User: The target is a DUF3658 domain-containing protein from an unclassified Acidovorax, possibly just one domain of it: MKQEEAAALYEIYERALAVLSEAEPVIQALPDDEERRSAFRSHGEVIVKVLSSLRAPLVREYPALDTSSPAEDEPDTLLDPEEQEVVNRLTPEQIQRIDAQLLADCAAGWWRKSARIVGTAWQVLSKELPDVPVGFYAQRVMALAEAGSLEAQGNLHYMRFSEVRLPRGAESP

The starting binder is a nanobody: QLQLVESGGGLVQAGGSMRLSCAASRNVEIYLFGWHRQAPGKQRELVAKIAGTTARYADSVKGRFTISRDNTKNTVYLQMNSLKVEDTAVYYCAAILIFDWERYWGQGTQVTVSS

Here is the predicted structure of the unmutated complex.
Amino acid sequence: MKQEEAAALYEIYERALAVLSEAEPVIQALPDDEERRSAFRSHGEVIVKVLSSLRAPLVREYPALDTSSPAEDEPDTLLDPEEQEVVNRLTPEQIQRIDAQLLADCAAGWWRKSARIVGTAWQVLSKELPDVPVGFYAQRVMALAEAGSLEAQGNLHYMRFSEVRLPRGAESP
Amino acid sequence: QLQLVESGGGLVQAGGSMRLSCAASRNVEIYLFGWHRQAPGKQRELVAKIAGTTARYADSVKGRFTISRDNTKNTVYLQMNSLKVEDTAVYYCAAILIFDWERYWGQGTQVTVSS
């Protein structure tokens, strides 16, 4: 299916969902409890079927139609305001602890995925530093690479698409 | 492969409450979980996320919704209180495996809030 055809269908299904939602107040006004619950159940099943069988396949083939969720397409290094407030209160000693853990999981001899390094460090430190967002760990990987403490390849803003290692001559004994 | 199955959706009157469940096929402790929703004609948006014991919420639901998890049942919950018509959407459970950052989605459960 071409993208323009998929976009046309997506728009039609969006309008159909909007029209179907107009039935909900009518169903709510039904006086019989069992009839009302049954009607809502059937209505809900149709809505789910439209989303799962008709709309979702279009988005899987053409993700741009779903004008990407911020959580799916945003950089892993992006912090929301509450997360930034936590980071703003971190001490240099706490940041050093995070950096040390990130470096401890790296090797000089081969590349490791940034996601593995960050996820492992976060898991190790989660009891000691429970409120520190995972995105900050990703930011520290970038900072360590900029400082020359790590070599990096790929885009460090996306942990699945980047790798890091210890530089030669800076490896642990 | 992680599988996520949402349940608990349906129809509720404005001001009411509803609890969504997301059953995971594997141990939930090594995943970051979130609930997202998509209303007709709108983009999918993050509603709540939980990392370890730390929960965060979209401003539009803060104070009304609570995300939690029960590791013994491999289940994540979204408790929704003081529901509004604007909360009407398909709600999706999402998980990220912390070691490879792979994202997994459930099939969705419809929540309809009537005035």

Where do they meet?

Expert: The binder's CDR3 lies against a target helix bearing Arg116, Gly119, Trp122 and Gln123, and reaches the target's Asp76, Val134, Met159 and Arg160. CDR2 faces the target's acidic Asp80 and Glu83 and its loop at Pro130 and Asp131. Numbering is sequential along each chain, not by an antibody scheme. All structures and binding changes here are computed predictions, not laboratory measurements.

User: What happens when the binder's Lys49 goes to Val?

Expert: The mutant scores below the starting design, which remains the incumbent. Lys49, in CDR2, forms salt bridges with the target's Asp80 and Glu83. With valine the binder cannot be placed reliably, plausibly because a short, neutral side chain offers those acids no partner.

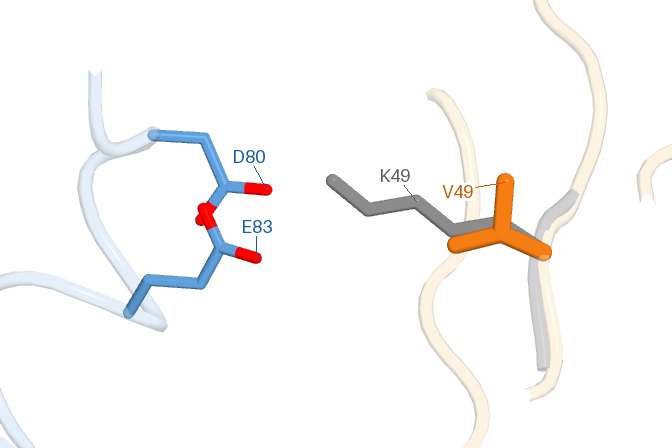
Lys49 to Val on the earlier pose, with the old side chain gray, the new one orange and target Asp80 and Glu83 blue. In every panel, a dashed line is a polar contact in that particular model; the text goes by what most predictions agree on, which may be fewer bonds.

User: And Leu97 to Tyr, in CDR3?

Expert: It is a predicted gain, and Tyr97 is carried forward. Neither residue touches the target consistently. The binder settles differently, but direct contacts do not explain the improvement.

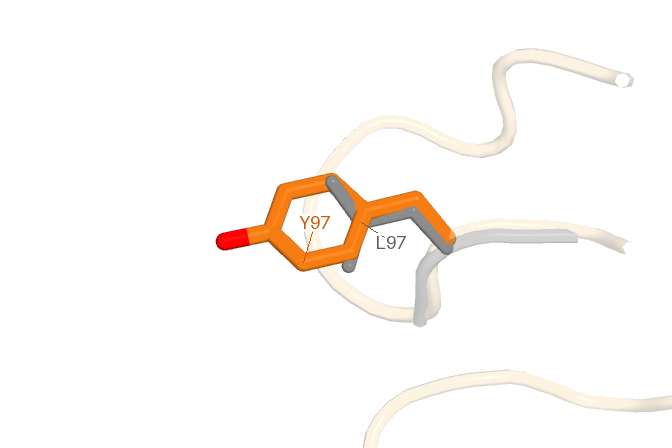
Leu97 to Tyr on the new pose, with no target residue near enough to draw.

User: What about Ala51 to Leu with Trp101 to Val?

Expert: The calculation strongly disfavors the pair. In the incumbent, Ala51 of CDR2 grazes the target's Trp122, while Trp101 of CDR3 hydrogen bonds to target Asp76 and rests against Val134, Met159 and Arg160. The mutant has no dependable placement. Valine lacks tryptophan's broad ring and hydrogen bond donor, though crowding by leucine could also contribute.

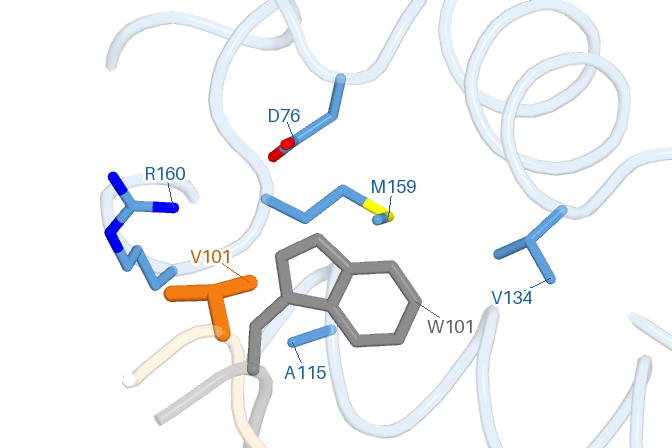
Trp101 to Val on the earlier pose, with target Asp76, Val134, Met159 and Arg160.

User: How do Ile30 to Asn and Arg103 to His fare together?

Expert: The modelled interface improves, and both join the incumbent. In CDR1, Ile30 only brushes the target's Gln123, whereas the amide of Asn30 hydrogen bonds to it. In CDR3, Arg103 gives up contact with target Glu72 and a salt bridge to Asp76, and histidine just reaches target Ala71. The new hydrogen bond may help, but the binder also moves, and neither mutation can be credited alone.

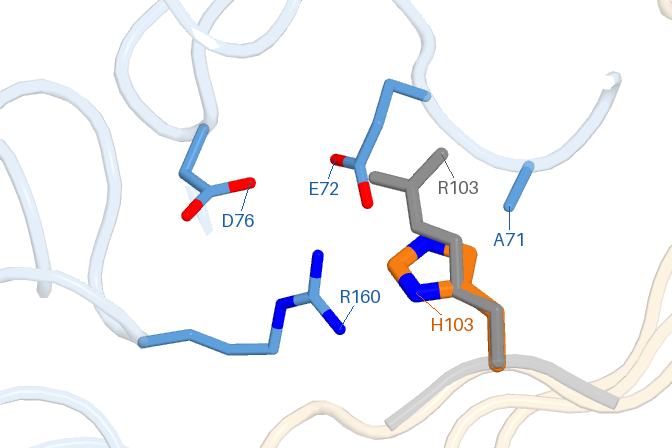
Arg103 to His, with target Ala71, Glu72 and Asp76.

User: Arg56 to Tyr with Ile98 to Thr?

Expert: That is a large predicted loss. Arg56, in CDR2, lies along the target's Glu82 and Glu83 and hydrogen bonds to its Asp131 backbone. Ile98, in CDR3, sits against target Trp122 and Gln123. The mutant finds no convincing position, perhaps because it loses both a positive charge beside acids and nonpolar surface beside an aromatic ring.

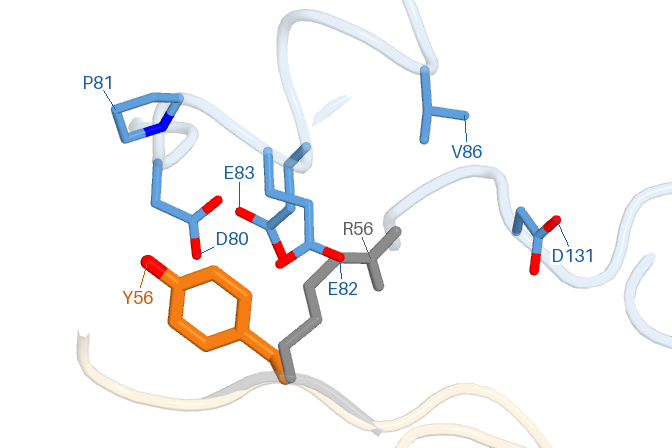
Arg56 to Tyr on the earlier pose, with target Glu82, Glu83 and Asp131.

User: What do Gly52 to Leu and Phe99 to Leu do?

Expert: They score far below the incumbent. In CDR2, Leu52 turns a glancing contact with target Trp122 into packing against Trp122 and Ser126, and the binder's Ala51 closes on Trp122 too. In CDR3, Phe99 covers the target's Gly119, Thr120 and Gln123, while Leu99 meets Arg116 and Gly119. The binder shifts, and its Arg56 loses the bond to the target backbone. The added packing may come at the cost of a better overall fit.

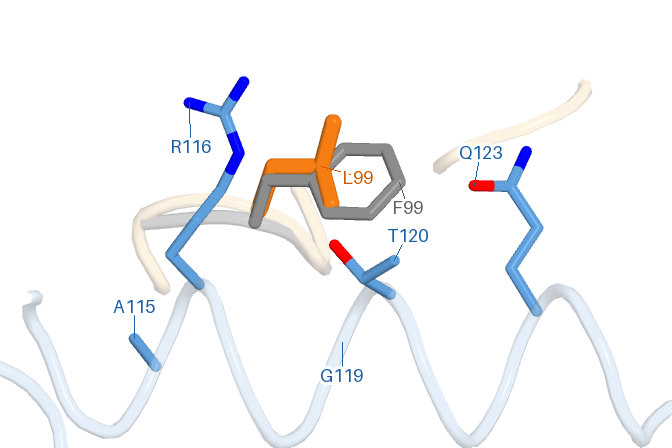
Phe99 to Leu on the new pose, with target Arg116, Gly119, Thr120 and Gln123.

User: Suppose Arg56 goes to His and Trp101 to Phe.

Expert: The modelled interface deteriorates sharply, leaving no trustworthy arrangement. Histidine is shorter than arginine and mostly neutral, so probably suits the target's Glu82 and Glu83 less well. Phenylalanine stays aromatic but cannot donate tryptophan's hydrogen bond to target Asp76.

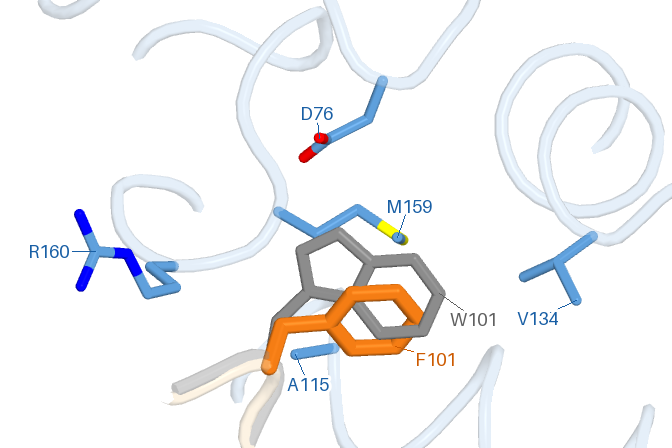
Trp101 to Phe on the earlier pose, with target Asp76, Val134 and Met159.

User: And Arg56 to His with Trp101 to Asp?

Expert: This too is heavily disfavored, and its placement is uncertain. Besides removing the arginine, it puts a small acid where a large ring covers the target's Val134 and Met159. Repulsion from target Asp76 may add to the cost.

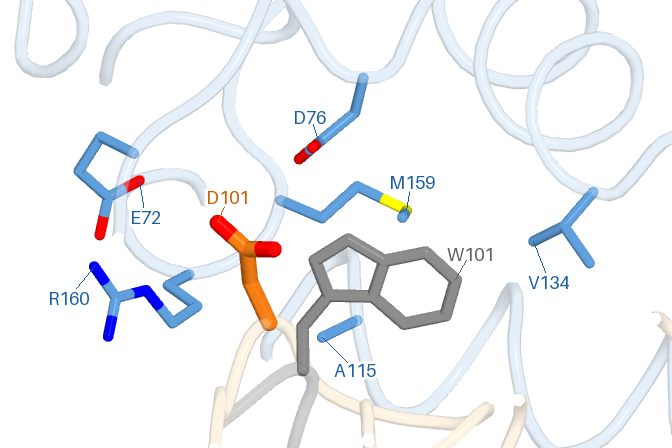
Trp101 to Asp on the earlier pose, with target Glu72, Asp76, Val134 and Met159.

User: What about Ala51 to Val with Phe99 to Met?

Expert: The predicted loss is large. Valine adds bulk where alanine skims the target's Trp122, and flexible methionine replaces the flat ring over target Gly119, Thr120 and Gln123. Either could spoil the fit, but the mutant's position is too uncertain to show new contacts.

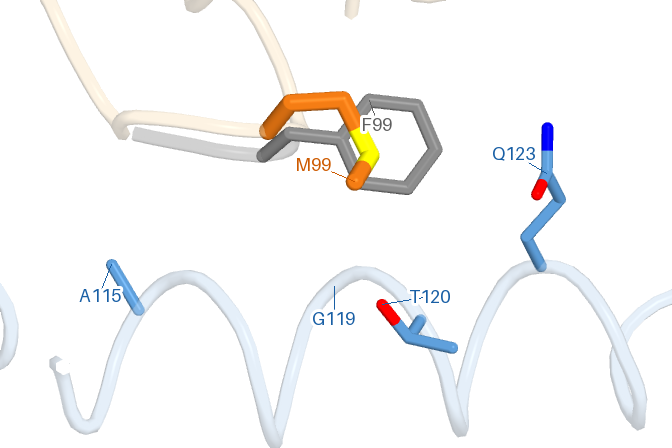
Phe99 to Met on the earlier pose, with target Gly119, Thr120 and Gln123.

User: What does Arg56 to Asn do alone?

Expert: It scores far below the incumbent. Asparagine hydrogen bonds to the target's Glu82, but loses arginine's packing along Glu82 and Glu83 and its bond to the Asp131 backbone. This mutant isolates the position, and suggests that reach and positive charge matter more here than polarity alone.

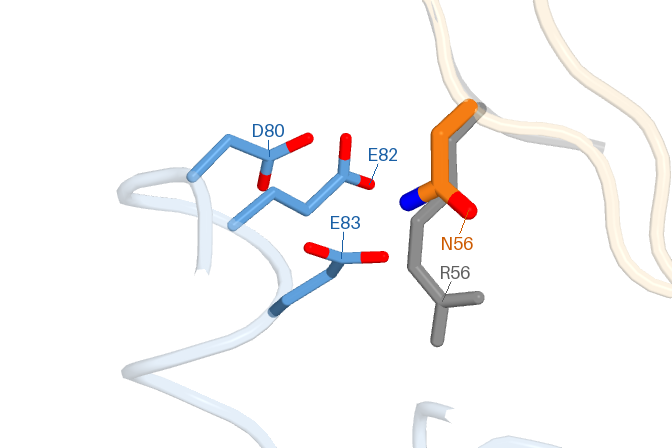
Arg56 to Asn on the new pose, with target Asp80, Glu82 and Glu83.

User: Gly52 to Leu combined with Trp101 to Asp?

Expert: The calculation strongly disfavors it and settles on no clear binding mode. Leucine adds bulk near the target's Trp122, while aspartate cannot reproduce tryptophan's packing against target Val134, Met159 and Arg160. Both mutations appear in earlier losing pairs, so their shares remain unresolved.

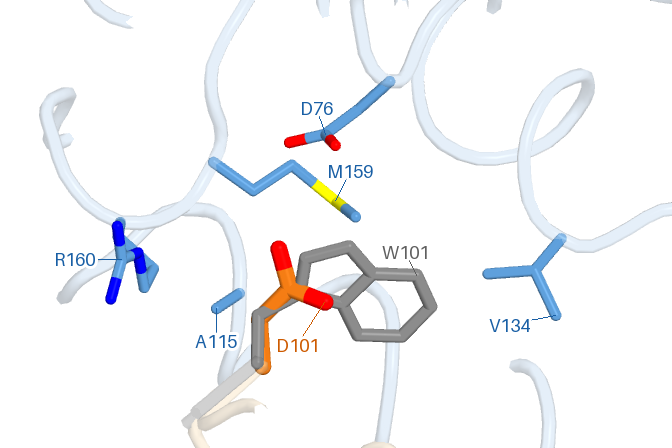
Trp101 to Asp on the earlier pose, with target Asp76, Val134, Met159 and Arg160.

User: How about Asn30 to Leu and Glu102 to Gln?

Expert: The prediction is essentially unchanged, so the incumbent stays. Leu30 trades the hydrogen bond to target Gln123 for packing against Glu24 and Gln123. In CDR3, Glu102 only grazes target Arg160, and Gln102 instead hydrogen bonds to target Ser68. As the binder moves, its Ala51 gains packing with target Trp122 and its Phe99 loses packing with Gln123. These exchanges may roughly cancel.

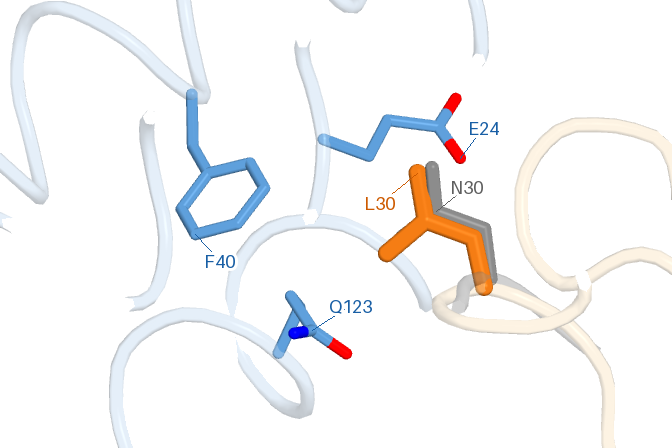
Asn30 to Leu on the new pose, with target Glu24, Phe40 and Gln123.

User: And Val28 to Ile with Thr54 to Val?

Expert: This mutant is favored by the calculation and becomes the incumbent. Position 28, in CDR1, makes no consistent target contact either way. Thr54, in CDR2, hydrogen bonds to the target's Pro130 backbone and to Asp131, while the similarly sized valine rests against Pro130. Nonpolar contact with proline may outweigh those bonds, though an indirect effect of Ile28 is also possible.

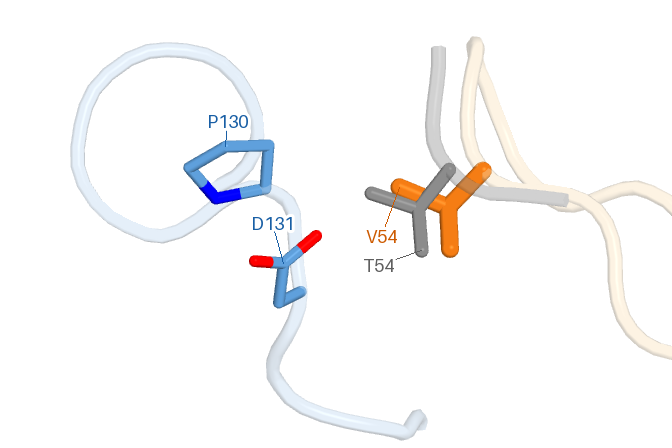
Thr54 to Val, with target Pro130 and Asp131.

User: What follows from Val54 to Met and His103 to Thr?

Expert: A large predicted loss. Met54 lies against target Asp131 instead of Pro130, and Thr103 loses histidine's contact with target Ser69. The binder repositions, so its framework Arg44 leaves target Pro70 and its Arg56 loses the Asp131 backbone bond. The cost may therefore extend beyond the mutated positions.

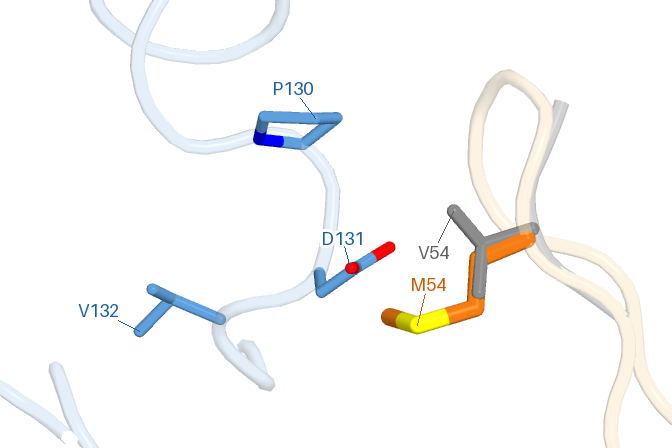
Val54 to Met on the new pose, with target Pro130, Asp131 and Val132.

User: Ile98 to Thr together with Phe99 to Asn?

Expert: The modelled interface deteriorates badly. Thr98 still meets the target's Trp122, and both new residues hydrogen bond to its Gln123. However, Phe99's packing on the helix and its backbone bond to target Arg116 disappear. In the altered pose, the binder's Asn30 and Trp101 also lose their hydrogen bonds. Small polar groups seem a poor substitute for this hydrophobic pair.

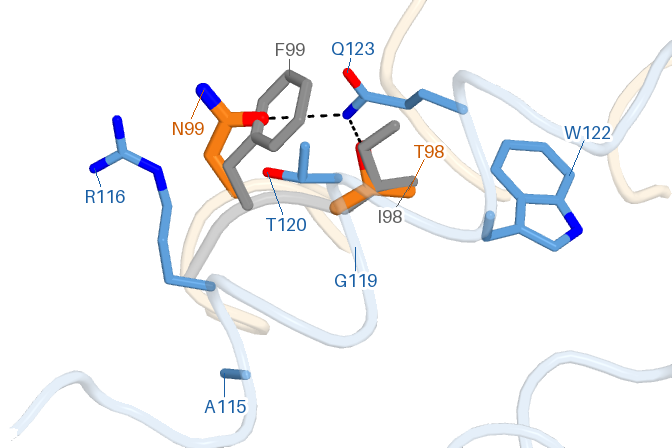
Phe99 to Asn and Ile98 to Thr, with target Arg116, Gly119, Trp122 and Gln123.

User: What about Lys49 to Leu and Ile98 to Leu?

Expert: The pair scores far below the incumbent, with no reliable docking. Leu49 cannot form the salt bridges to target Asp80 and Glu83, consistent with the loss for valine there. Leu98 stays hydrophobic but changes the branching against target Trp122 and Gln123, and its own effect is unknown.

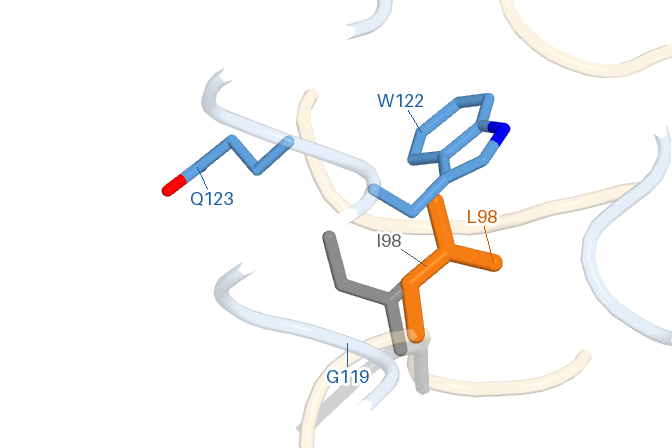
Ile98 to Leu on the earlier pose, with target Gly119, Trp122 and Gln123.

User: How do Phe99 to Ile and Asp100 to Asn compare?

Expert: They are strongly disfavored. Ile99 only skims the target helix, without phenylalanine's close packing or backbone bond to Arg116. Neighboring Asp100 lightly touches target Ala115 and Arg160, whereas Asn100, in a shifted pose, meets the target's Val48 and Leu51. A flat ring may fit over target Gly119 better than a branched chain, though the two mutations are not separated.

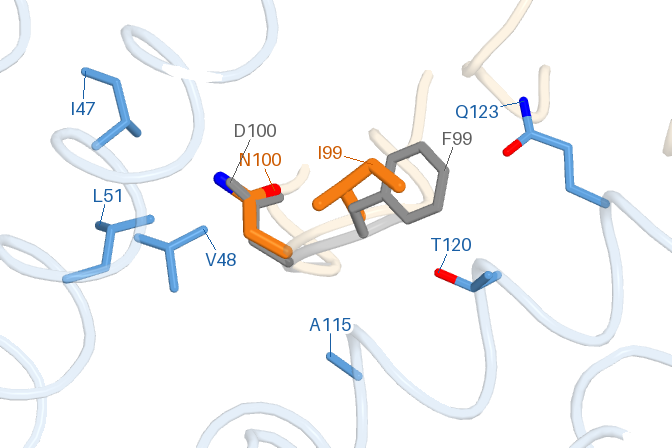
Phe99 to Ile and Asp100 to Asn on the new pose, with target Val48, Leu51, Ala115 and Gln123.

User: And Leu32 to Ile with Trp101 to Phe?

Expert: It is a predicted loss, and the incumbent stands. In CDR1, Leu32 contacts target Trp122, while Ile32 meets Val134 instead. Phe101 sits among the target's Asp76, Ala115, Val118, Val134 and Met159 and makes a backbone hydrogen bond to Arg160, but the bond to Asp76 is gone. The binder's Val54 also leaves target Pro130. An aromatic ring may preserve part of tryptophan's role.

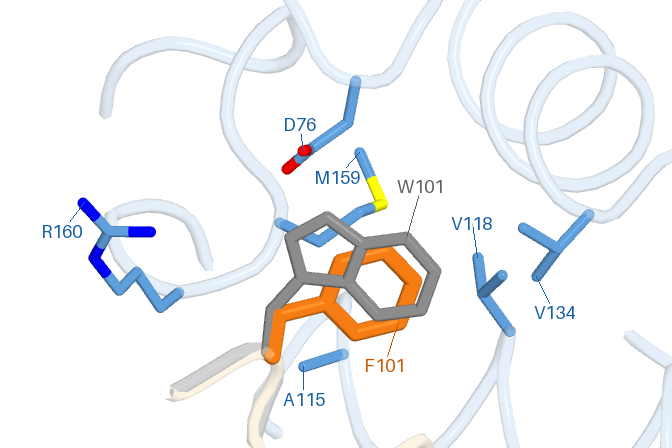
Trp101 to Phe on the new pose, with target Asp76, Val118, Val134 and Met159.

User: Which design is best overall?

Expert: The one carrying Val28 to Ile, Ile30 to Asn, Thr54 to Val, Leu97 to Tyr and Arg103 to His. It scores far above the start, and its interface is predicted with moderate confidence. Its sequence is: QLQLVESGGGLVQAGGSMRLSCAASRNIENYLFGWHRQAPGKQRELVAKIAGTVARYADSVKGRFTISRDNTKNTVYLQMNSLKVEDTAVYYCAAIYIFDWEHYWGQGTQVTVSS

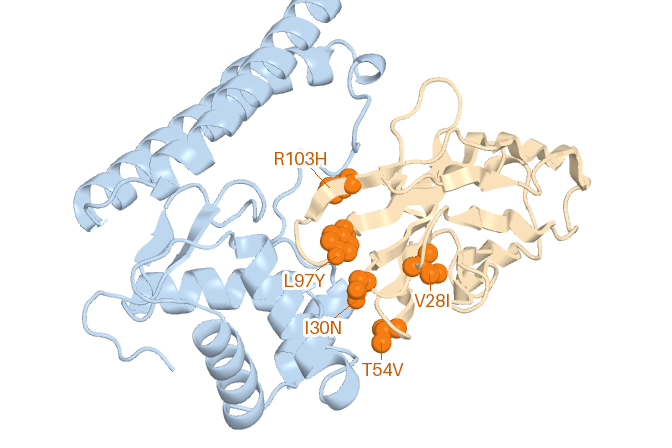
The whole final complex, with the target pale blue, the binder pale orange and side chains that differ from the start as orange spheres.

User: So what does this target want from a binder?

Expert: The predictions favor long, positive side chains facing the target's Asp80, Glu82 and Glu83. The binder's Lys49 and Arg56 have the clearest support, since replacing either alone is disfavored, and its framework Lys62 adds a salt bridge.

They also favor hydrophobic cover for the target helix around Gly119 and Trp122, from the binder's Leu32, Ile98 and aromatic Phe99. At binder position 101, tryptophan combines a broad ring with a donor for target Asp76. This evidence comes from paired mutations, as does the apparent preference for small residues at binder positions 51 and 52 and compact valine at 54. Tyr97 is favored without steady contact, while binder positions 30 and 102 look more tolerant.

The predictions argue against neutralizing Lys49 or Arg56, shrinking the CDR3 aromatics or making them polar, and adding bulk in CDR2 beside the target's Trp122, even when such changes create new contacts.